# Side-chain substitutions in a minibinder against a DUF3224 protein

The target was a DUF3224 domain-containing protein from Actinomycetota.

Target sequence: MGSGTMTTLEWQETTWDGRPAADVAAPKMTVAADTATVAGEIEGEVADRWLMTYAADGTARFVGLSTVTGTVAGRTGTFVLRHTGRYDAEGLHTDFTVVAGSGTGELAGIGGDGGLAHTGIEGEPTRYTFDPRFT

Starting binder sequence: MKLSFEKPLKSEDGEILSVKLGLNYGKDESSGFNYLYVRVEYRDEDGEVRPRYYRRNVSGMTKKQALELYEKVKEEIEKLA

Predicted structure:
């Protein structure tokens, strides 16, 4: 099991009816898109898409997919992560798994599981753990 | 904003040396991580200076509401001076 950091480059979040999420109070349903760089166990870039549901108290639950382009354990290619997560007083947390059959190039056959966390404090990185498996 | 105390404030957990209030709400929605936080720097009973963070997730409110909350908390912190 390895670890690393993720740095968000862009983030856009809109309600399902197209309004900026920052203009609408919870409860709300949003879609978000972001890109990030990733370092550590994974070296590369990610592009993410999220579906968010915010409860009236402002906490959220979400699902998402990430497309990863980069290198894991010396193998270069792409793969997809499937996430389930929450956004609450303790921060952002996800669990993820590699989508079976999604690997390309030297990452063909990659599997594995991991998680993401961010504390919500400005300047602190998003941290992840990842346990890749190769077949 | 940050407020440092010439005479530390006494608390049950030690002496409070400073309080910082910050709001992280993405400037052009470029960040999905939105928090209001208070960082308290204090000296514990062993004499060590330590920070403590108190955070509230503000992604469920509008940016306008989050800014209003920031100003309200700032006013309360300024009363400690």
């Amino acid at each position: 099991m390895g670890s690393g950091t993720m740095t968000t480059l862009e983030w856009q979040e809109t309600t399902w009816d197209g309004r900026p999420a920052a203009d609408v109070a919870a409860p709300k349903m949003t879609v978000a898109a972001d890109t990030a760089t990733v370092a550590g166990e994974i070296e590369g870039e990610v592009a993410d898409r999220w579906l968010m549901t915010y409860a009236a108290d402002g906490t959220a639950r979400f699902v998402g997919l990430s497309t990863v382009t980069g290198t894991v354990a010396g193998r270069t290619g792409t793969f997809v992560l499937r996430h389930t997560g929450r956004y609450d007083a303790e921060g952002l947390h996800t669990d993820f798994t590699v989508v079976a059959g999604s690997g390309t190039g030297e990452l063909a056959g990659i599997g594995g599981d991991g998680g993401l966390a961010h504390t919500g404090i400005e300047g602190e990185p998003t941290r992840y753990t990842f346990d890749p498996r190769f077949t | 904003m940050k407020l440092s105390f010439e005479k530390p404030l006494k608390s049950e957990d030690g002496e409070i040396l400073s309080v910082k209030l910050g709001l992280n709400y993405g400037k052009d929605e470029s960040s999905g991580f939105n928090y209001l936080y208070v960082r308290v720097e204090y000296r514990d009973e062993d004499g060590e200076v330590r920070p403590r963070y108190y955070r509230r997730n503000v992604s469920g409110m509008t940016k306008k509401q989050a800014l209003e909350l920031y100003e309200k908390v700032k006013e309360e912190i300024e009363k400690l001076a």

All structures and all effects of substitutions described here were inferred from computer predictions rather than measured.

## Step 1: Tyr35Ala

Tyr35, in the binder's third strand, lay against Tyr87, Gly91 and Gly120 of the target. Shortening it to alanine was predicted to be strongly deleterious, leaving no reliable model of the complex. Glycines expose flat stretches of backbone that an aromatic ring can cover, and a methyl group probably could not reach them.

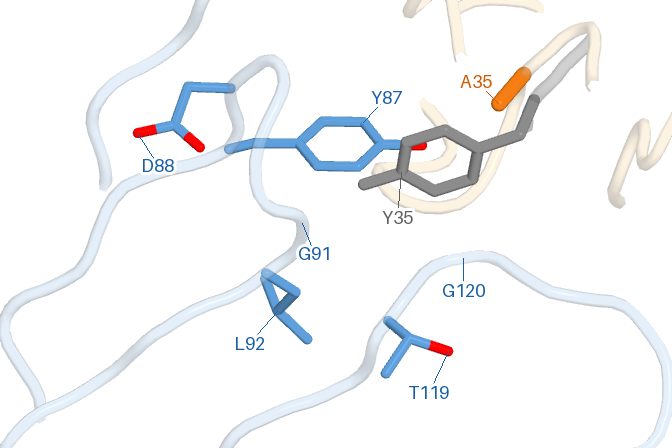
Tyr35Ala is overlaid on the template's pose near target Tyr87, Gly91 and Gly120, with the old side chain gray, the new one orange and target residues blue. In every panel, a dashed line is a polar contact in that particular model; the text goes by what most predictions agree on, which may be fewer bonds.

## Step 2: Asn57Ala

Asn57, in the binder's fourth strand, rested against target Tyr87. The alanine variant ranked higher and became the template. Ala57 touched both Tyr87 and Asp88, while binder Phe33 gained contact with target Met52 and Phe62, and binder Lys27 formed a salt bridge with target Glu122. Removing a polar amide may have let the surfaces settle closer together.

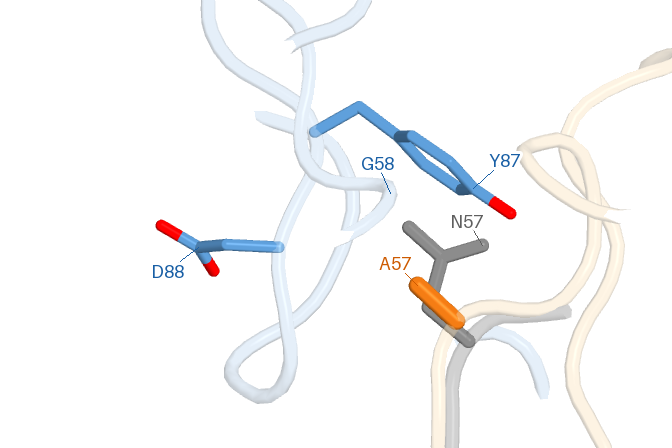
Asn57Ala is shown with target Gly58, Tyr87 and Asp88.

## Step 3: Phe33Pro

Phe33 projected from a binder loop into a hydrophobic patch formed by target Trp11, Met52, Phe62, Tyr87 and Leu92. With proline there, the design came out far behind in the prediction and could not be placed with confidence. Proline has little reach and restricts the backbone, so it may have both vacated the patch and distorted the loop.

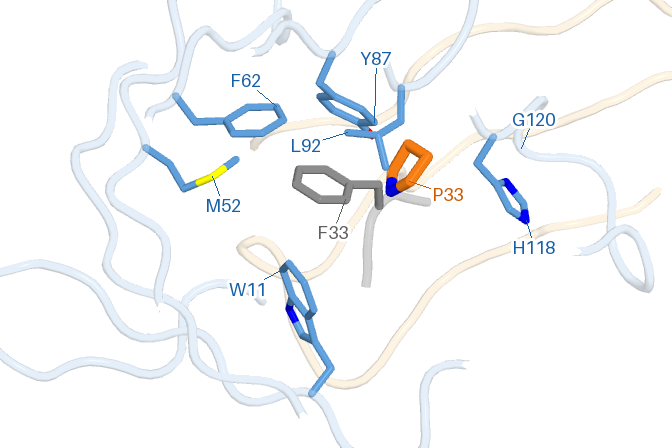
Phe33Pro is overlaid on the template's pose among target Trp11, Met52, Phe62, Tyr87 and Leu92.

## Step 4: Tyr35Glu/Tyr53Arg/Arg55Lys/Ala57Ile

In the template, Tyr35 covered target Tyr87, Asp88, Gly91 and Gly120 and hydrogen-bonded to the backbone of Asp88 and Gly91. Binder Tyr53 touched target Ile121, Arg55 bonded to the backbone of Thr119, and Ala57 met Tyr87 and Asp88. The combination was computed to be highly unfavorable, with no dependable binding mode. Losing the Tyr35 ring was a plausible cause, given step 1, but the individual effects could not be separated.

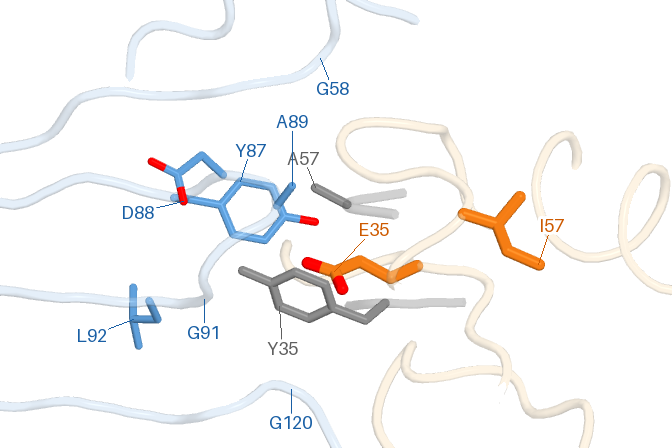
Tyr35Glu and Ala57Ile are overlaid on the template's pose near target Tyr87, Asp88 and Gly91.

## Step 5: Phe33Met

Binder Phe33, seated in the hydrophobic patch around target Trp11 and Leu92, was next exchanged for methionine. The change was predicted to be neutral and was not kept. Met33 retained Trp11, Met52, Tyr87 and Leu92 as partners and traded Phe62 for Tyr54. The patch apparently needed nonpolar bulk more than an aromatic ring as such.

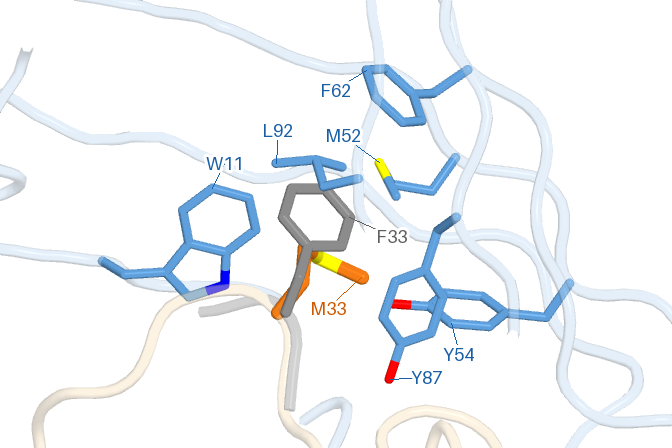
Phe33Met is shown with target Trp11, Met52, Tyr54, Phe62, Tyr87 and Leu92.

## Step 6: Ser31Thr/Tyr37Trp/Val58Glu/Thr62Val

Binder Ser31 grazed target Thr8 and Trp11, and Tyr37, in the third strand, leaned on Glu122. The backbone of binder Val58 hydrogen-bonded to target Tyr87, while Thr62 lay along Asp23, Val24 and Ala25. This variant underperformed badly in silico and yielded no trustworthy complex. A bulkier ring at 37 or a new charge at 58 might have been disruptive, but neither was tested alone.

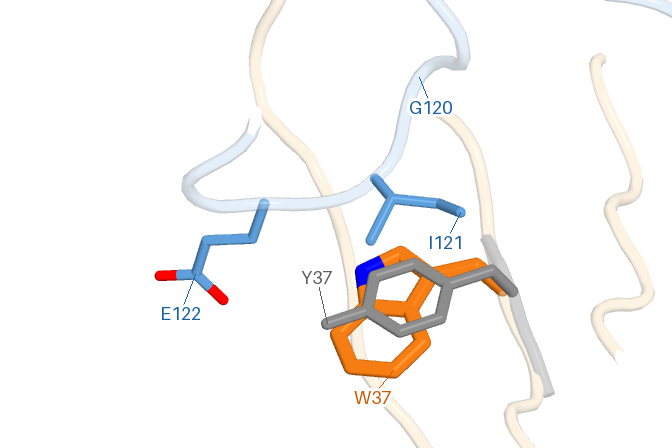
Tyr37Trp is overlaid on the template's pose beside target Gly120, Ile121 and Glu122.

## Step 7: Arg55Tyr

From the binder's fourth strand, Arg55 hydrogen-bonded to the backbone of target Thr119. Tyrosine ranked far lower, and the position of the binder became uncertain. A long, flexible, positive side chain can bend toward a backbone carbonyl, an arrangement that a rigid, uncharged ring probably could not reproduce.

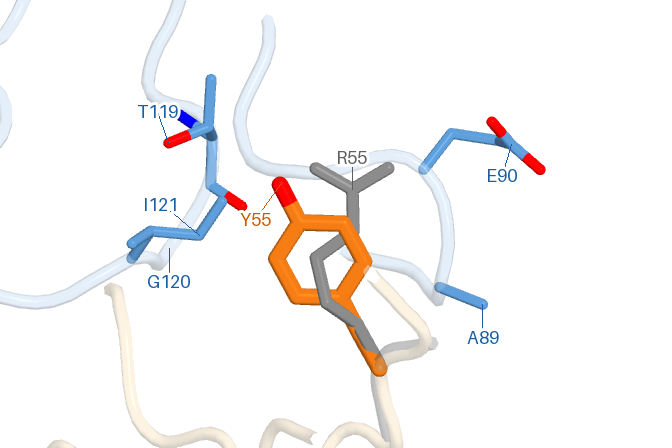
Arg55Tyr is overlaid on the template's pose near target Glu90, Thr119 and Ile121.

## Step 8: Tyr53His

Tyr53, on the same binder strand, touched target Ile121. Histidine came out level in the prediction, so the template stood. The smaller ring still met Ile121, suggesting that this contact required neither the full size nor the hydroxyl of tyrosine.

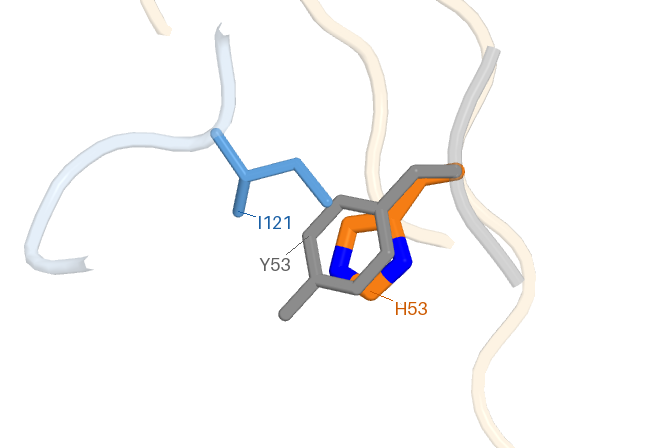
Tyr53His is shown beside target Ile121.

## Step 9: Gly22Val

Gly22, in the binder's second strand, had no consistent contact with the target. Valine was predicted to be beneficial and was carried forward alongside Ala57.

Val22 only brushed target Glu122, but the contacts around that glutamate rearranged. Binder Lys2 lay against it and replaced Lys27 as its salt-bridge partner, while Tyr37 exchanged packing against it for a hydrogen bond to its backbone. Valine favors strand conformations far more than glycine does, so it may have acted by steadying the binder's sheet.

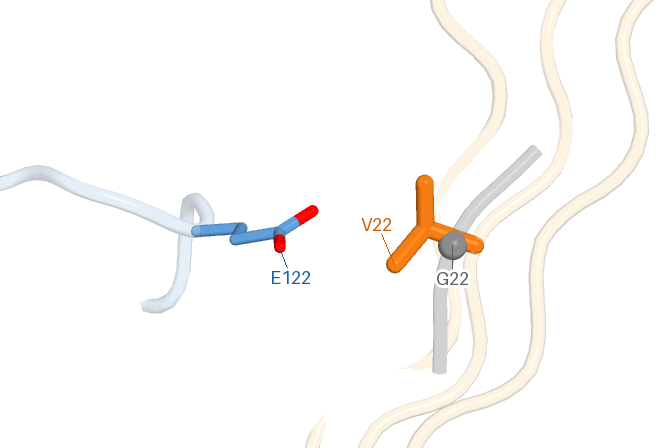
Gly22Val is shown with target Glu122.

## Step 10: Ser31Glu

In the new template, the loop residue Ser31 made only glancing contact with target Thr8, Trp11, Leu92, His118 and Thr126. Glutamate was computed to make little difference and was set aside. Glu31 skimmed target Glu122, binder Glu29 reached Leu9, and binder Phe33 left Trp11, Met52 and Phe62 while gaining His118. These gains and losses may have offset one another.

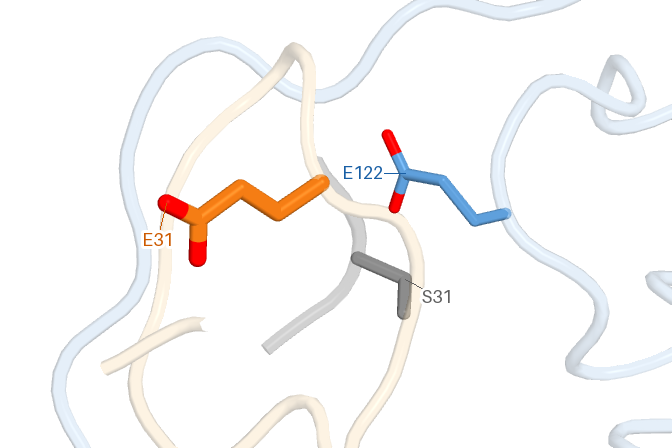
Ser31Glu is shown near target Glu122, with the previous binder overlaid on the new pose.

## Step 11: Tyr35Arg/Tyr53Glu/Arg55Tyr/Gly60Lys

Binder Tyr35 still covered target Tyr87, Gly91 and Gly120, and Tyr53 touched Ile121. Arg55 now bonded to the backbone of target Ala89 and Thr119, lay against Glu90 and Ile121, and formed a salt bridge with Glu90. Binder Gly60 shared a backbone hydrogen bond with target Ala26.

The variant fell far behind in the prediction, without a credible docked structure. It removed the Tyr35 ring and repeated Arg55Tyr, both costly earlier, so it revealed little about positions 53 and 60.

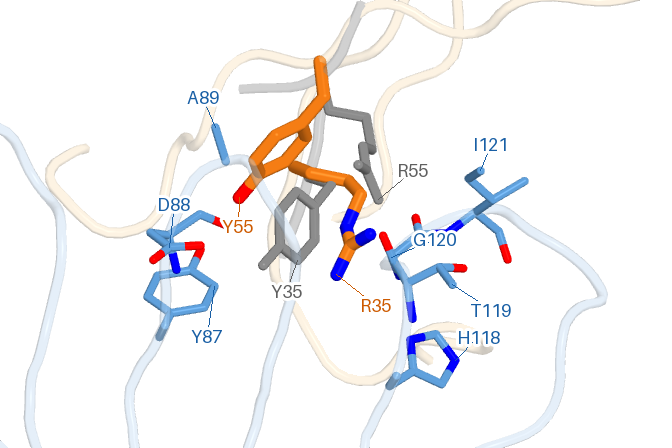
Arg55Tyr and Tyr35Arg are overlaid on the template's pose near target Tyr87, Ala89, Thr119 and Gly120.

## Step 12: Met61Phe

Met61, in a binder loop, lightly touched target Val24, Ala25 and Lys28. Phenylalanine ranked lower and was discarded. Phe61 only grazed target Ala22 and Lys28, although hydrogen bonds appeared between the backbone of binder Gly32 and target Trp11, and between binder Tyr35 and the backbone of target Leu92. The contacts offered no clear explanation for the decline.

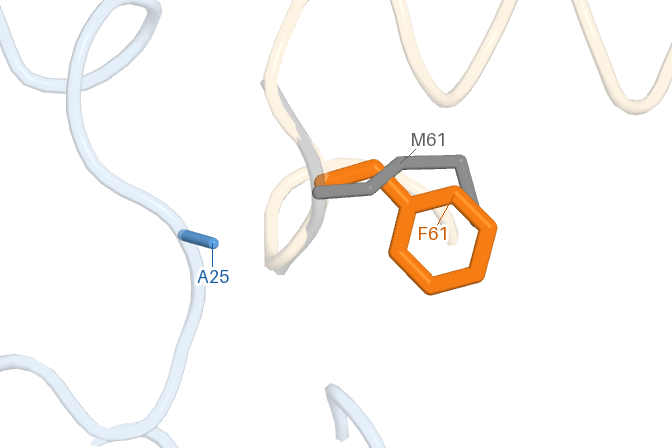
Met61Phe is shown beside target Ala25.

## Step 13: Tyr25Leu/Phe33Ser/Tyr37Ile/Lys63Ser

Binder Tyr25 rested on target Ala22, and Lys63 made a backbone hydrogen bond to the same residue. Phe33 occupied the hydrophobic patch, while Tyr37 touched target Ile121 and bonded to the backbone of Glu122. Together the substitutions were predicted to be severely deleterious, and no convincing complex emerged. A small, polar serine would leave the patch unfilled, though the other changes may also have contributed.

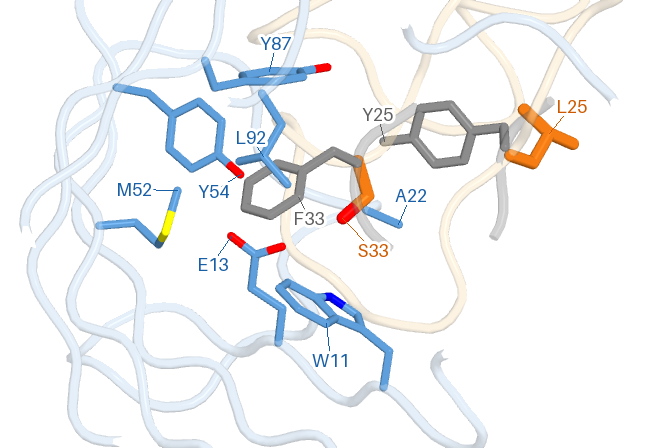
Phe33Ser and Tyr25Leu are overlaid on the template's pose with target Trp11, Ala22, Met52, Tyr87 and Leu92.

## Step 14: Ser31Asp/Gly32Tyr/Arg55Ile/Ala57Leu

Binder Ser31 and Gly32 lay at the fringe of the interface near target Trp11. Arg55 engaged target Glu90 and the backbone of Ala89 and Thr119, and Ala57 sat against Tyr87 and Asp88. The set was computed to be very unfavorable, leaving the binding mode unresolved. Isoleucine could not supply the polar bonds of arginine, and the larger residues at 32 and 57 may have caused crowding, but no single cause was isolated.

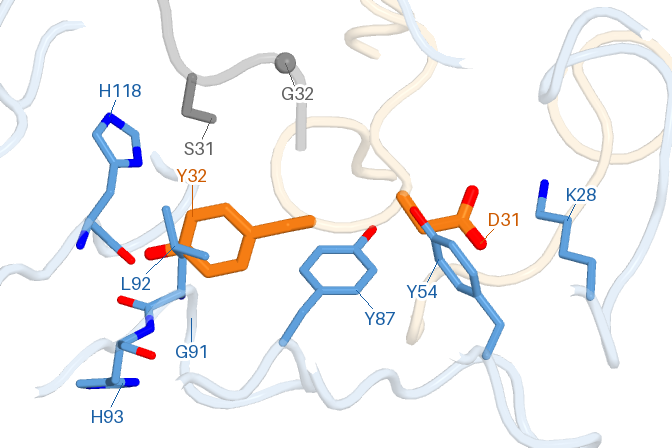
Ser31Asp and Gly32Tyr are overlaid on the template's pose near target Tyr87, Leu92 and His118.

## Step 15: Lys63Glu

Lys63, in the binder's first helix, was joined to target Ala22 by a hydrogen bond between their backbones. Reversing the charge left the ranking about the same, and lysine stayed. Glu63 kept the bond, as expected of a contact that did not involve the side chain.

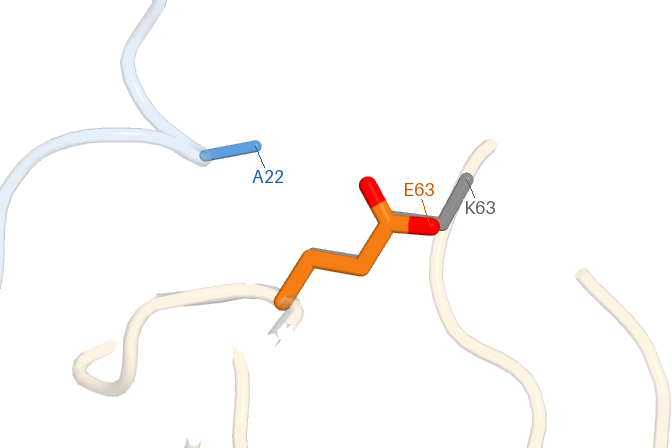
Lys63Glu is shown beside target Ala22.

## Step 16: Lys2Val/Glu15Lys/Ser31Glu/Arg55Lys

Lys2, in the binder's first strand, formed a salt bridge with target Glu122, whereas the loop residue Glu15 had no steady partner. Ser31 skirted the target near Trp11, and Arg55 engaged Glu90 and the backbone of Ala89 and Thr119. This variant outperformed the template in silico and replaced it.

Val2 stayed against Glu122 without the salt bridge, Lys15 made no lasting contact, and Glu31 brushed Trp11. Lys55 lay against Glu90 and hydrogen-bonded to the backbone of Glu90 and Thr119, apparently preserving much of the role of arginine. Binder Asn24 gained a hydrogen bond to target Glu122, and Tyr35 reached Ala89. No one substitution could be credited, though Ser31Glu alone had been neutral. Arg55Lys was evidently tolerable here, which pointed to the other changes in step 4.

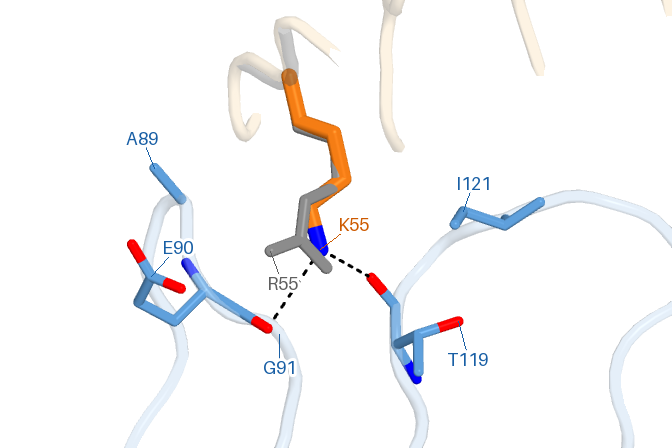
Arg55Lys is shown with target Ala89, Glu90, Gly91, Thr119 and Ile121.

## The final design

The best design carried Lys2Val/Glu15Lys/Gly22Val/Ser31Glu/Arg55Lys/Asn57Ala. It ranked far above the starting binder, and its interface was predicted with confidence.

Final binder sequence: MVLSFEKPLKSEDGKILSVKLVLNYGKDESEGFNYLYVRVEYRDEDGEVRPRYYKRAVSGMTKKQALELYEKVKEEIEKLA

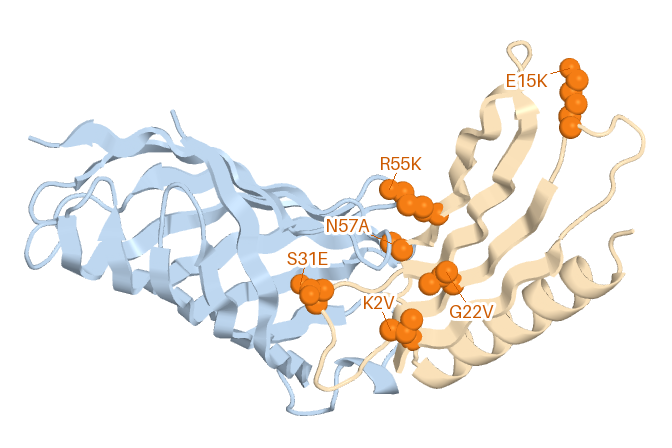
The final complex is shown with the target pale blue, the binder pale orange and the side chains that differ from the start as orange spheres.

## What the predictions favor

The predictions favored an interface built around target Tyr87 and carried by binder positions 33, 35 and 55. Position 33 needed a large hydrophobic residue, phenylalanine or methionine, for the patch around target Trp11, Met52 and Leu92. Position 35 favored tyrosine over target Tyr87, Gly91 and Gly120. Position 55 suited a long, positive hydrogen-bond donor, arginine or lysine, near target Glu90 and Thr119.

In support, alanine was preferred to asparagine at binder position 57, and valine to glycine at 22. Position 53 accepted either tyrosine or histidine, and the backbone contact at 63 tolerated either charge.

The substitutions to avoid were proline at 33, alanine at 35, tyrosine at 55 and, less severely, phenylalanine at 61. Larger residues at 57 and replacements of Tyr37 appeared only in poorly ranked combinations, so they remain suspect rather than excluded.